# Edits to a minibinder for a bacterial tRNA uridine(34) hydroxylase

The starting design is a helical minibinder of 83 residues, set against a bacterial tRNA uridine(34) hydroxylase.

Target: MSQSVLNIAAYRFTPLSDLPLWKERFLMRTRELDLRGTILVAHEGINLFLAGTEQAVNDFVTWLREIEPFAEIEVKYSWSDTVPFKRMKIKIKNEIIRMNHPSVHPFEGRAPSVDSHTALRWIRQGQDDEGRPVMLLDTRNEFEIEAGTFKGAQHWHLDRFTQFPEAVHDHYDEIRDKTVISFCTGGIRCEKAALYMNEVGLDHVYQLEGGILKYFEETGGAEFEGTCFVFDERETLDPGLHPKPIVAHEESETGVDKADKADKT

Starting design: MSVEGAKRYAQRLLYLLLGKPENMTFNEIEDLFGSEDEDAVKEILKEVAEQTGYSVDFLMELYKALKENKSDEEIYKIFKKYQ

Modelled complex:
Amino acid sequence: MSQSVLNIAAYRFTPLSDLPLWKERFLMRTRELDLRGTILVAHEGINLFLAGTEQAVNDFVTWLREIEPFAEIEVKYSWSDTVPFKRMKIKIKNEIIRMNHPSVHPFEGRAPSVDSHTALRWIRQGQDDEGRPVMLLDTRNEFEIEAGTFKGAQHWHLDRFTQFPEAVHDHYDEIRDKTVISFCTGGIRCEKAALYMNEVGLDHVYQLEGGILKYFEETGGAEFEGTCFVFDERETLDPGLHPKPIVAHEESETGVDKADKADKT
Amino acid sequence: MSVEGAKRYAQRLLYLLLGKPENMTFNEIEDLFGSEDEDAVKEILKEVAEQTGYSVDFLMELYKALKENKSDEEIYKIFKKYQ
């Protein structure tokens, strides 16, 4: 097969102590398996992106799930022709997804979630199963949304995810009587966003399980328009999960001077 | 490009450049905008500049403008300065 590299993305909110020890354990195991990518480690959990041979990646996932805090970690898989990372990085962080709101702890209890098929049904009905109006809330940054979002989704023009708590207060009256399905690319932002909305008194808030990418996998992108922005060499993915790069076109539109790295004439 | 949307365009460009050459995750890129260590940021942007051909001064100005939440008009002027 031309696609011999297996890629994974996964996160797990779980309380961790002795972060340098976790960093050392992950470094040893990923070196042993010749994996490349990034693992973020914080007191609130892990967030990882790894690539290697199918055998090495599967061995890592098996090993990871033998460790009790990570036994039920959800893993997203994809394939590539080459390893899309230059090196193996393991970094200790304050948060595995930055929102800067320290009272929100997803490891103490997740916000309710809906799966892709329930979300699709509610989108088409315009209401949940109890008759409450449904609102789709895109929690991603403004520049991501330009590539695509769900038909009729609302968004609050975030420049950074740390602005989300303030945006909830600014839009509180618009959402308090609705059932909200909050979503992002892979789900990790909504783990915190939905909990924050619940904390401030919004009782009918859900997160889309697995985010847009899981939704594409399960539904083919029904009711979604455009592409989903991703933070790697693929740039955006269409509903079939095929790369749709954009950077080369955008660079030609700016006219900004760049150094010529190669002149062989 | 136009003045309207210059901030979103700048964010998209910088986030994609950081993701490609340095394999930075979304959280890591967001952390750059909360960082107090500008020297560490500059070293990252030097590597991006070397790989992409952009000047480090352009990338640093763009980063600072986004971190400071500058307007579309102010960010547009950065693009014009380096044309």

The binder's helix 1 lies along target Phe143, Phe229 and Phe231. Helix 2 meets target Ile97, Asn141 and nearby basic residues, while later segments hold the target's C-terminal tail. All structures and binding effects here are computed; none come from measurements.

## Trial 1

Due to isoleucine in place of Arg8 and lysine in place of Gly53, the predicted interaction is undermined. In helix 1, Ile8 still touches target Glu142, Phe143 and Glu146 but cannot form arginine's salt bridge to Glu146. Lys53, in a loop, loses glycine's backbone hydrogen bond to target Ala259. Either edit could be responsible.

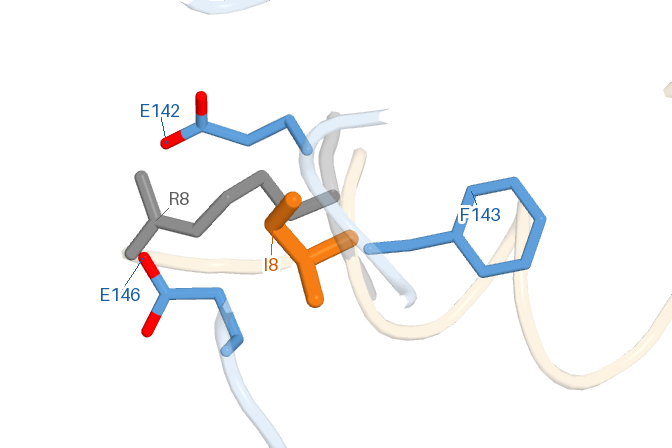
Isoleucine (orange) in place of Arg8 (gray), beside target Glu142, Phe143 and Glu146 (blue). Throughout, dashed lines are the polar contacts of just the one model drawn; the text follows the consensus of the predictions, so the two can differ.

## Trial 2

It would seem that glutamate in place of Tyr9 and glutamine in place of Phe26 leave predicted affinity far lower. No reliable bound arrangement emerges. Phe26, in helix 2, nestles among target Ile97, Asn141, Arg189 and Phe231, a site that may suit a ring better than an amide. Tyr9 only grazes target Glu250, which a glutamate might repel.

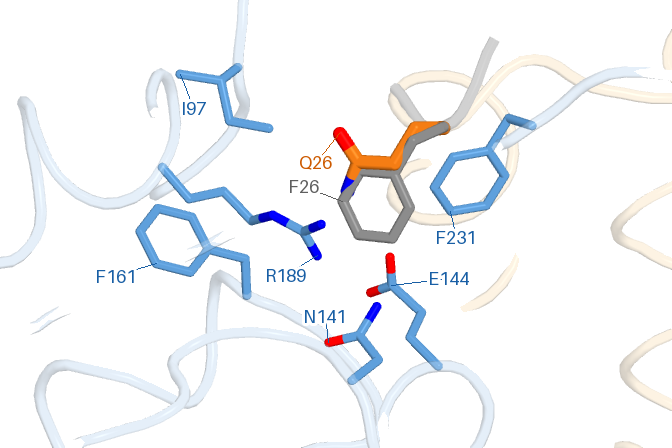
Glutamine in place of Phe26, with target Ile97, Asn141, Arg189 and Phe231.

## Trial 3

Valine in place of Glu28 and asparagine in place of Glu47, when compared with the running best, produce much looser predicted binding. The binder cannot be placed with confidence. Valine forfeits the salt bridges from helix 2 to target Lys89 and Lys91, while Glu47 has no consistent target partner to lose.

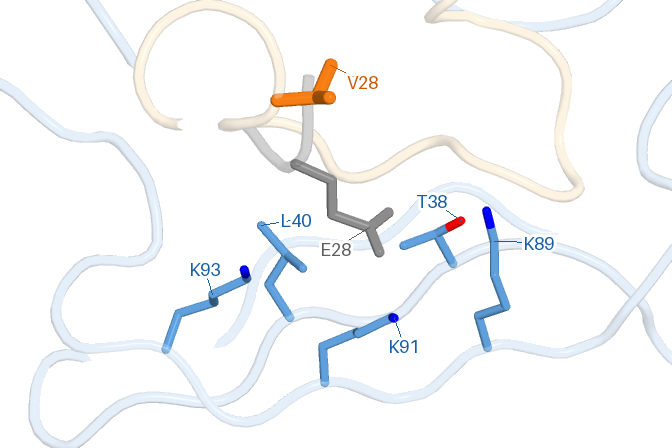
Valine in place of Glu28, with target Leu40, Lys89 and Lys91.

## Trial 4

Carrying glutamate in place of Asn23 and leucine in place of Thr25, the binder is predicted to be weaker than the running best. These loop residues leave target Thr38 as the binder shifts. Glu23 pairs with target Lys76 and Leu25 meets target Phe231, but binder Lys7 loses its salt bridge to target Asp159.

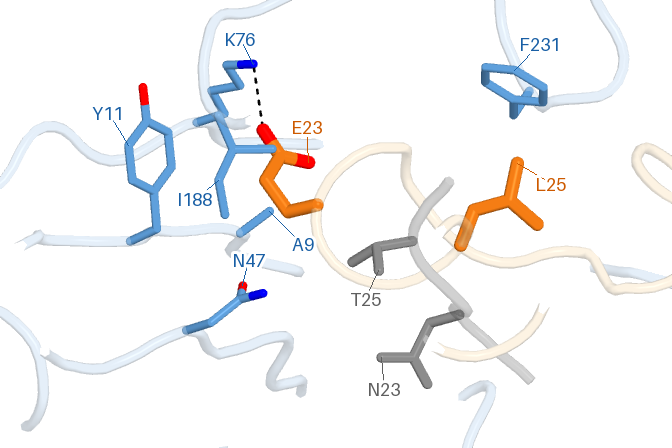
Glutamate and leucine in place of Asn23 and Thr25, with the old binder laid onto the new pose near target Tyr11, Lys76 and Phe231.

## Trial 5

Due to histidine in place of Arg12 and methionine in place of Phe58, the predicted interaction is severely undermined. The modelled placement becomes uncertain. Shorter and mostly neutral, histidine probably cannot reproduce the salt bridges from Arg12 to target Glu146 and Glu250. The ring of Phe58, which rests against target Val256, is also gone.

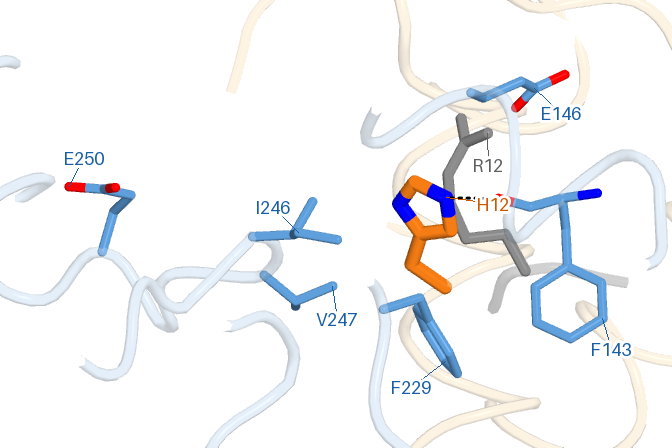
Histidine in place of Arg12, with target Phe143, Glu146 and Glu250.

## Trial 6

It would seem that glutamate in place of Arg12, tyrosine in place of Leu16, glutamine in place of Asn23 and phenylalanine in place of Gly53 leave predicted affinity far lower. No dependable complex results. Glu12 would face like charges on the target, and Tyr16 might crowd leucine's niche by target Phe229 and Val247. No single edit can be blamed.

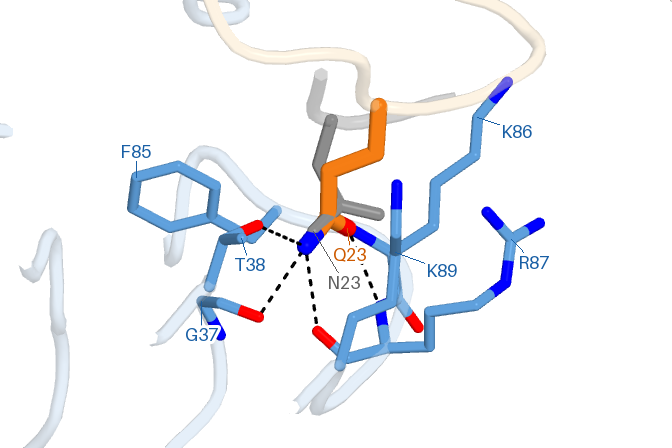
Glutamine in place of Asn23, with target Thr38, Phe85 and Lys89.

## Trial 7

Lysine in place of Phe58 and phenylalanine in place of Leu66, both in helix 4, produce much looser predicted binding than the running best. The binder's position is unresolved. Lysine brings charge to a nonpolar contact with target Val256, and Phe66 adds bulk where the binder's backbone hydrogen-bonds to target Arg160.

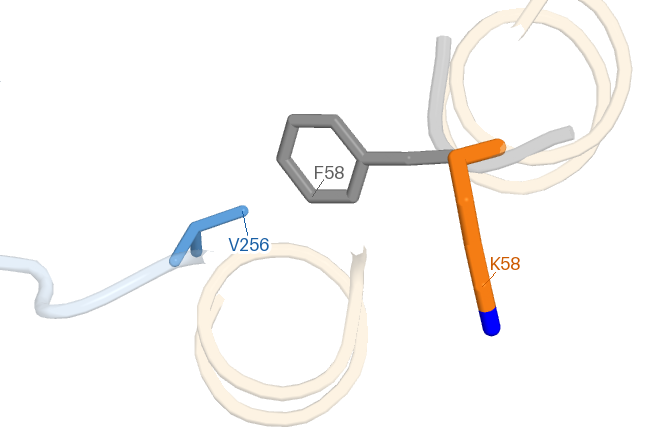
Lysine in place of Phe58 near target Val256, with the variant laid onto the earlier design's pose.

## Trial 8

Carrying glutamine in place of Phe26 and lysine in place of Gly53, the binder is expected to be much weaker than the running best. No trustworthy complex appears. The pair removes both the ring beside target Phe231 and a glycine whose flexibility may help the loop meet the target's tail.

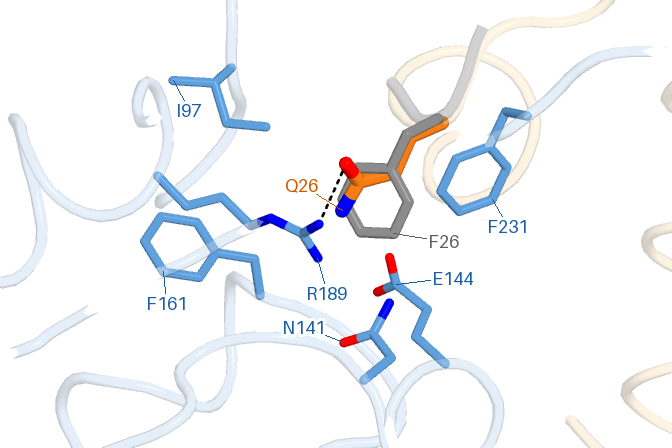
Glutamine in place of Phe26, with target Ile97, Phe161 and Phe231.

## Trial 9

Due to arginine in place of Lys7 and asparagine in place of Gln11, the predicted interaction is reinforced. Arg7 preserves the salt bridge to target Asp159. Asn11 trades contact with target Phe143 for a hydrogen bond to target Arg160, which binder Tyr15 now also engages. This polar network may explain the gain. Both edits are carried forward.

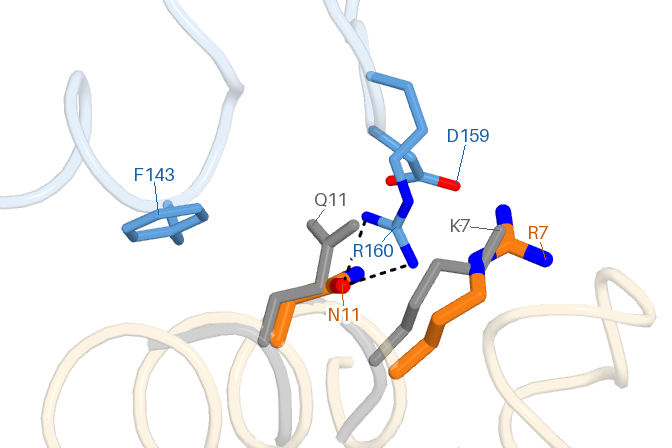
Asparagine and arginine in place of Gln11 and Lys7, with target Phe143, Asp159 and Arg160.

## Trial 10

It would seem that leucine in place of Glu22 and alanine in place of Glu30 leave predicted affinity far lower. Leu22 exchanges a salt bridge to target Arg87 for backbone bonds. Ala30, in helix 2, cannot make glutamate's hydrogen bonds to target Asn141 and the Phe161 backbone. Binder Asn11 and Tyr15 also release target Arg160, suggesting that Glu30 helps organize this patch.

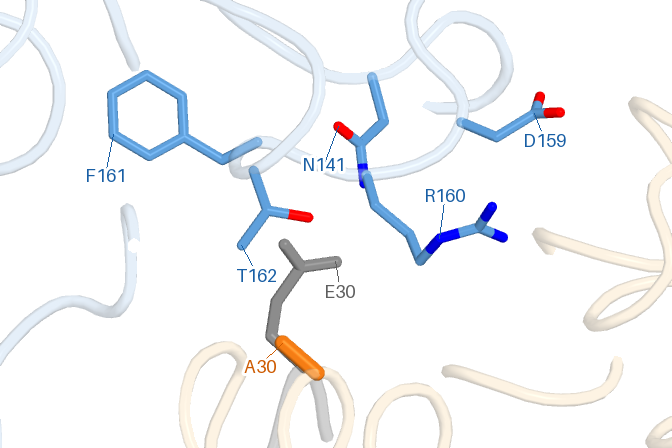
Alanine in place of Glu30, with target Asn141, Arg160 and Phe161.

## Trial 11

Valine in place of Arg8 and alanine in place of Gly34, when compared with the running best, produce tighter predicted binding. Val8 stays against target Glu142 and Phe143 without the salt bridge to Glu146, and Ala34, like glycine, only brushes target Arg98. The contacts do not explain the gain, though alanine may steady helix 2. Both edits are kept.

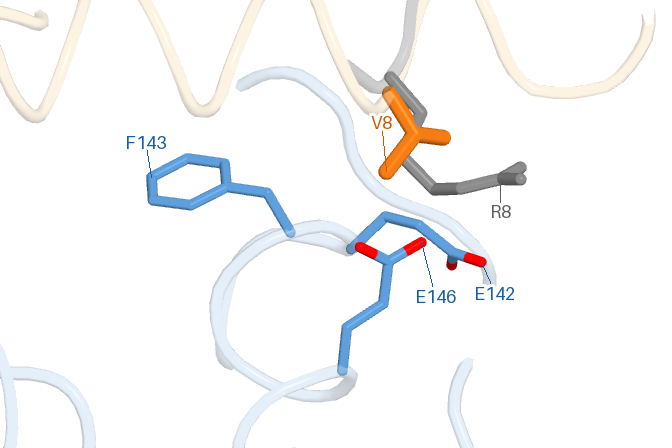
Valine in place of Arg8, with target Glu142, Phe143 and Glu146.

## Trial 12

Carrying glutamine in place of Phe26 and lysine in place of Gly53, the updated binder is predicted to be much weaker than the running best. Gln26 retains target Arg189 and Phe231 but loses Ile97, Asn141 and Phe161. Lys53 swaps its bond to target Ala259 for backbone sites on Glu251 and Lys258, apparently without making up the difference.

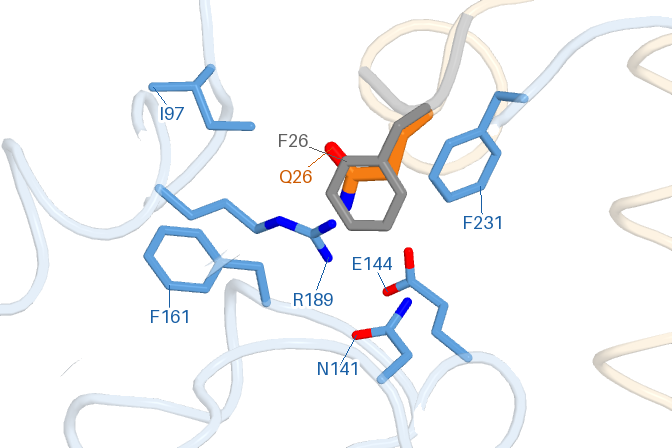
Glutamine in place of Phe26, with target Ile97, Phe161, Arg189 and Phe231.

## Trial 13

Due to aspartate in place of Glu30 and lysine in place of Gly53, the predicted interaction is severely undermined. Aspartate keeps the charge but loses the hydrogen bonds to target Asn141 and Phe161, probably because it is a methylene shorter. Lys53 again rearranges contacts with the target's tail and may share the blame.

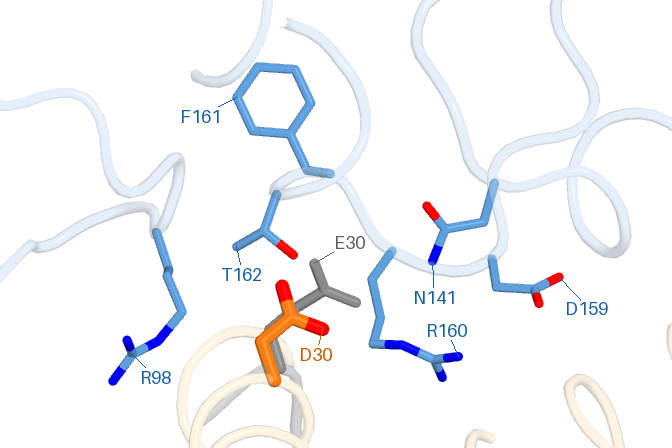
Aspartate in place of Glu30, with target Asn141, Arg160 and Phe161.

## Trial 14

It would seem that valine in place of Leu16 and leucine in place of Phe33 leave predicted affinity far lower. Val16 still meets target Phe229, Glu235 and Val247, and Leu33 still meets target Arg160. The retained contacts do not explain the drop, although smaller side chains may fit less snugly.

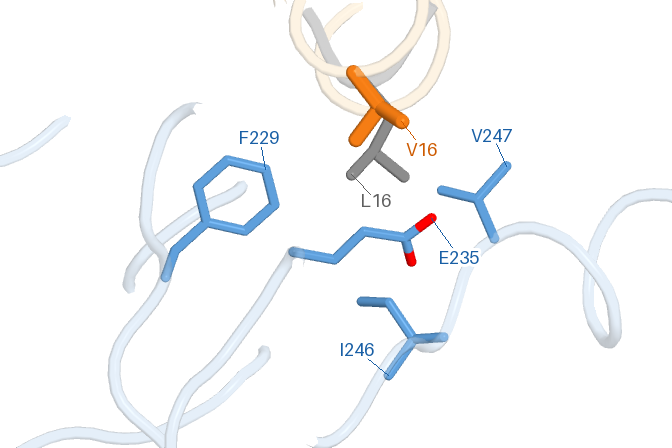
Valine in place of Leu16, with target Phe229, Glu235 and Val247.

## Trial 15

Glutamate in place of Pro21 and glutamine in place of Phe26, when compared with the running best, produce roughly equivalent predicted binding. Gln26 sheds the same contacts as in trial 12, while Glu21, late in helix 1, gains a salt bridge to target Lys86. That may compensate, or Gln26 may cost less than its earlier pairings suggest. Neither edit is kept.

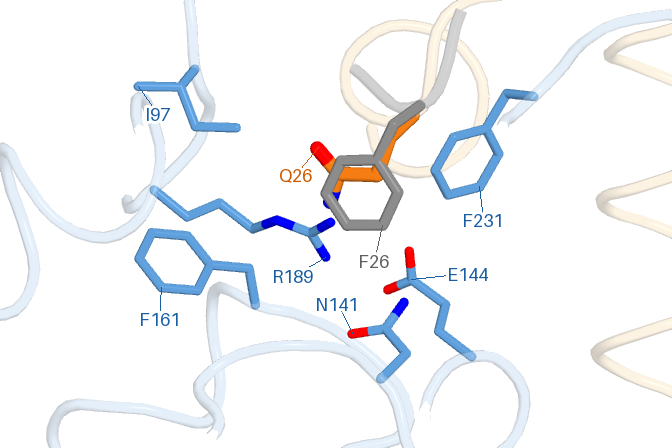
Glutamine in place of Phe26, with target Ile97, Asn141, Phe161 and Phe231.

## Trial 16

Carrying alanine in place of Gly19, glutamine in place of Glu22, proline in place of Thr25 and glycine in place of Leu66, the binder is predicted to be stronger than the running best. Ala19 settles against target Phe231. Pro25 adds target Leu40 to its contacts with Thr38 and Phe49, and may stiffen the loop. The backbones of Gln22 and Gly66 hydrogen-bond to target Lys89 and Arg160, respectively. The credit cannot be divided, and all are carried forward.

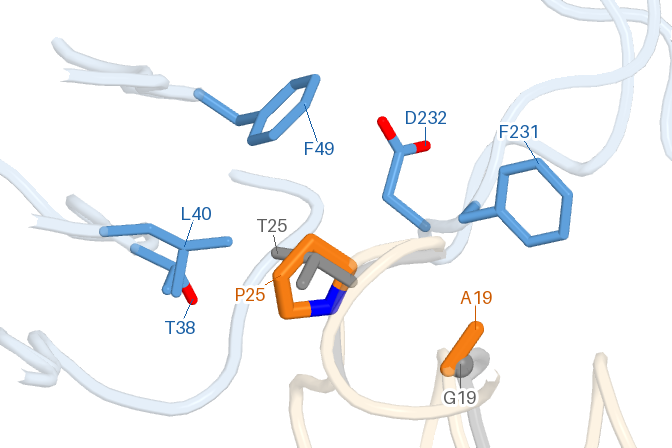
Proline and alanine in place of Thr25 and Gly19, with target Thr38, Leu40, Phe49 and Phe231.

## Trial 17

With methionine in place of Glu28 and isoleucine in place of Phe58, the predicted interaction is essentially undisturbed. Met28 gives up salt bridges to target Lys89 and Lys91 but lies against Leu40 and Lys91, so nonpolar contact may substitute for charge. Ile58 only skims target Val256. Neither edit is kept.

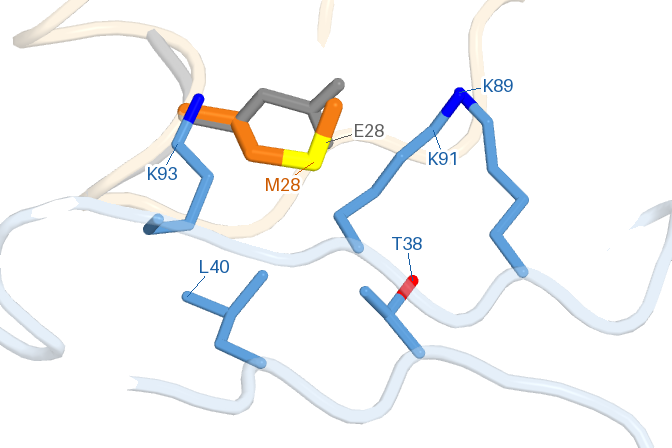
Methionine in place of Glu28, with target Leu40, Lys89 and Lys91.

## What the target wants

The best design overall, from trial 16, combines the edits of trials 9, 11 and 16. It has a confidently modelled interface and is predicted to bind far better than the start.

Final design: MSVEGARVYANRLLYLLLAKPQNMPFNEIEDLFASEDEDAVKEILKEVAEQTGYSVDFLMELYKAGKENKSDEEIYKIFKKYQ

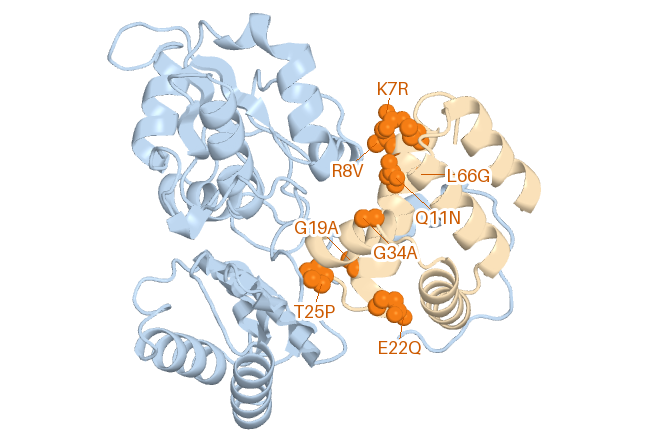
The final complex, with the target pale blue, the binder pale orange and side chains that differ from the start as orange spheres.

Because edits always came in groups, preferences at individual positions are inferences. In the binder's helix 1, the predictions favor Arg7 and Asn11 facing target Asp159 and Arg160, Arg12 facing target Glu146 and Glu250, and nonpolar Val8, Leu16 and Ala19 along the target's phenylalanines, beside Tyr15. In the following loop, they favor Asn23 for hydrogen bonding and Pro25 for nonpolar contact.

In helix 2, they favor full-length Glu30 reaching target Asn141 and Phe161. Phe26 is the safer choice, although glutamine is tolerated alongside Glu21. Position 28 appears to accept a long side chain, acidic or nonpolar.

The predictions argue against removing the positive charge at binder position 12, shortening Glu30, shrinking Leu16 and Phe33 together, or putting a large side chain in place of Gly53.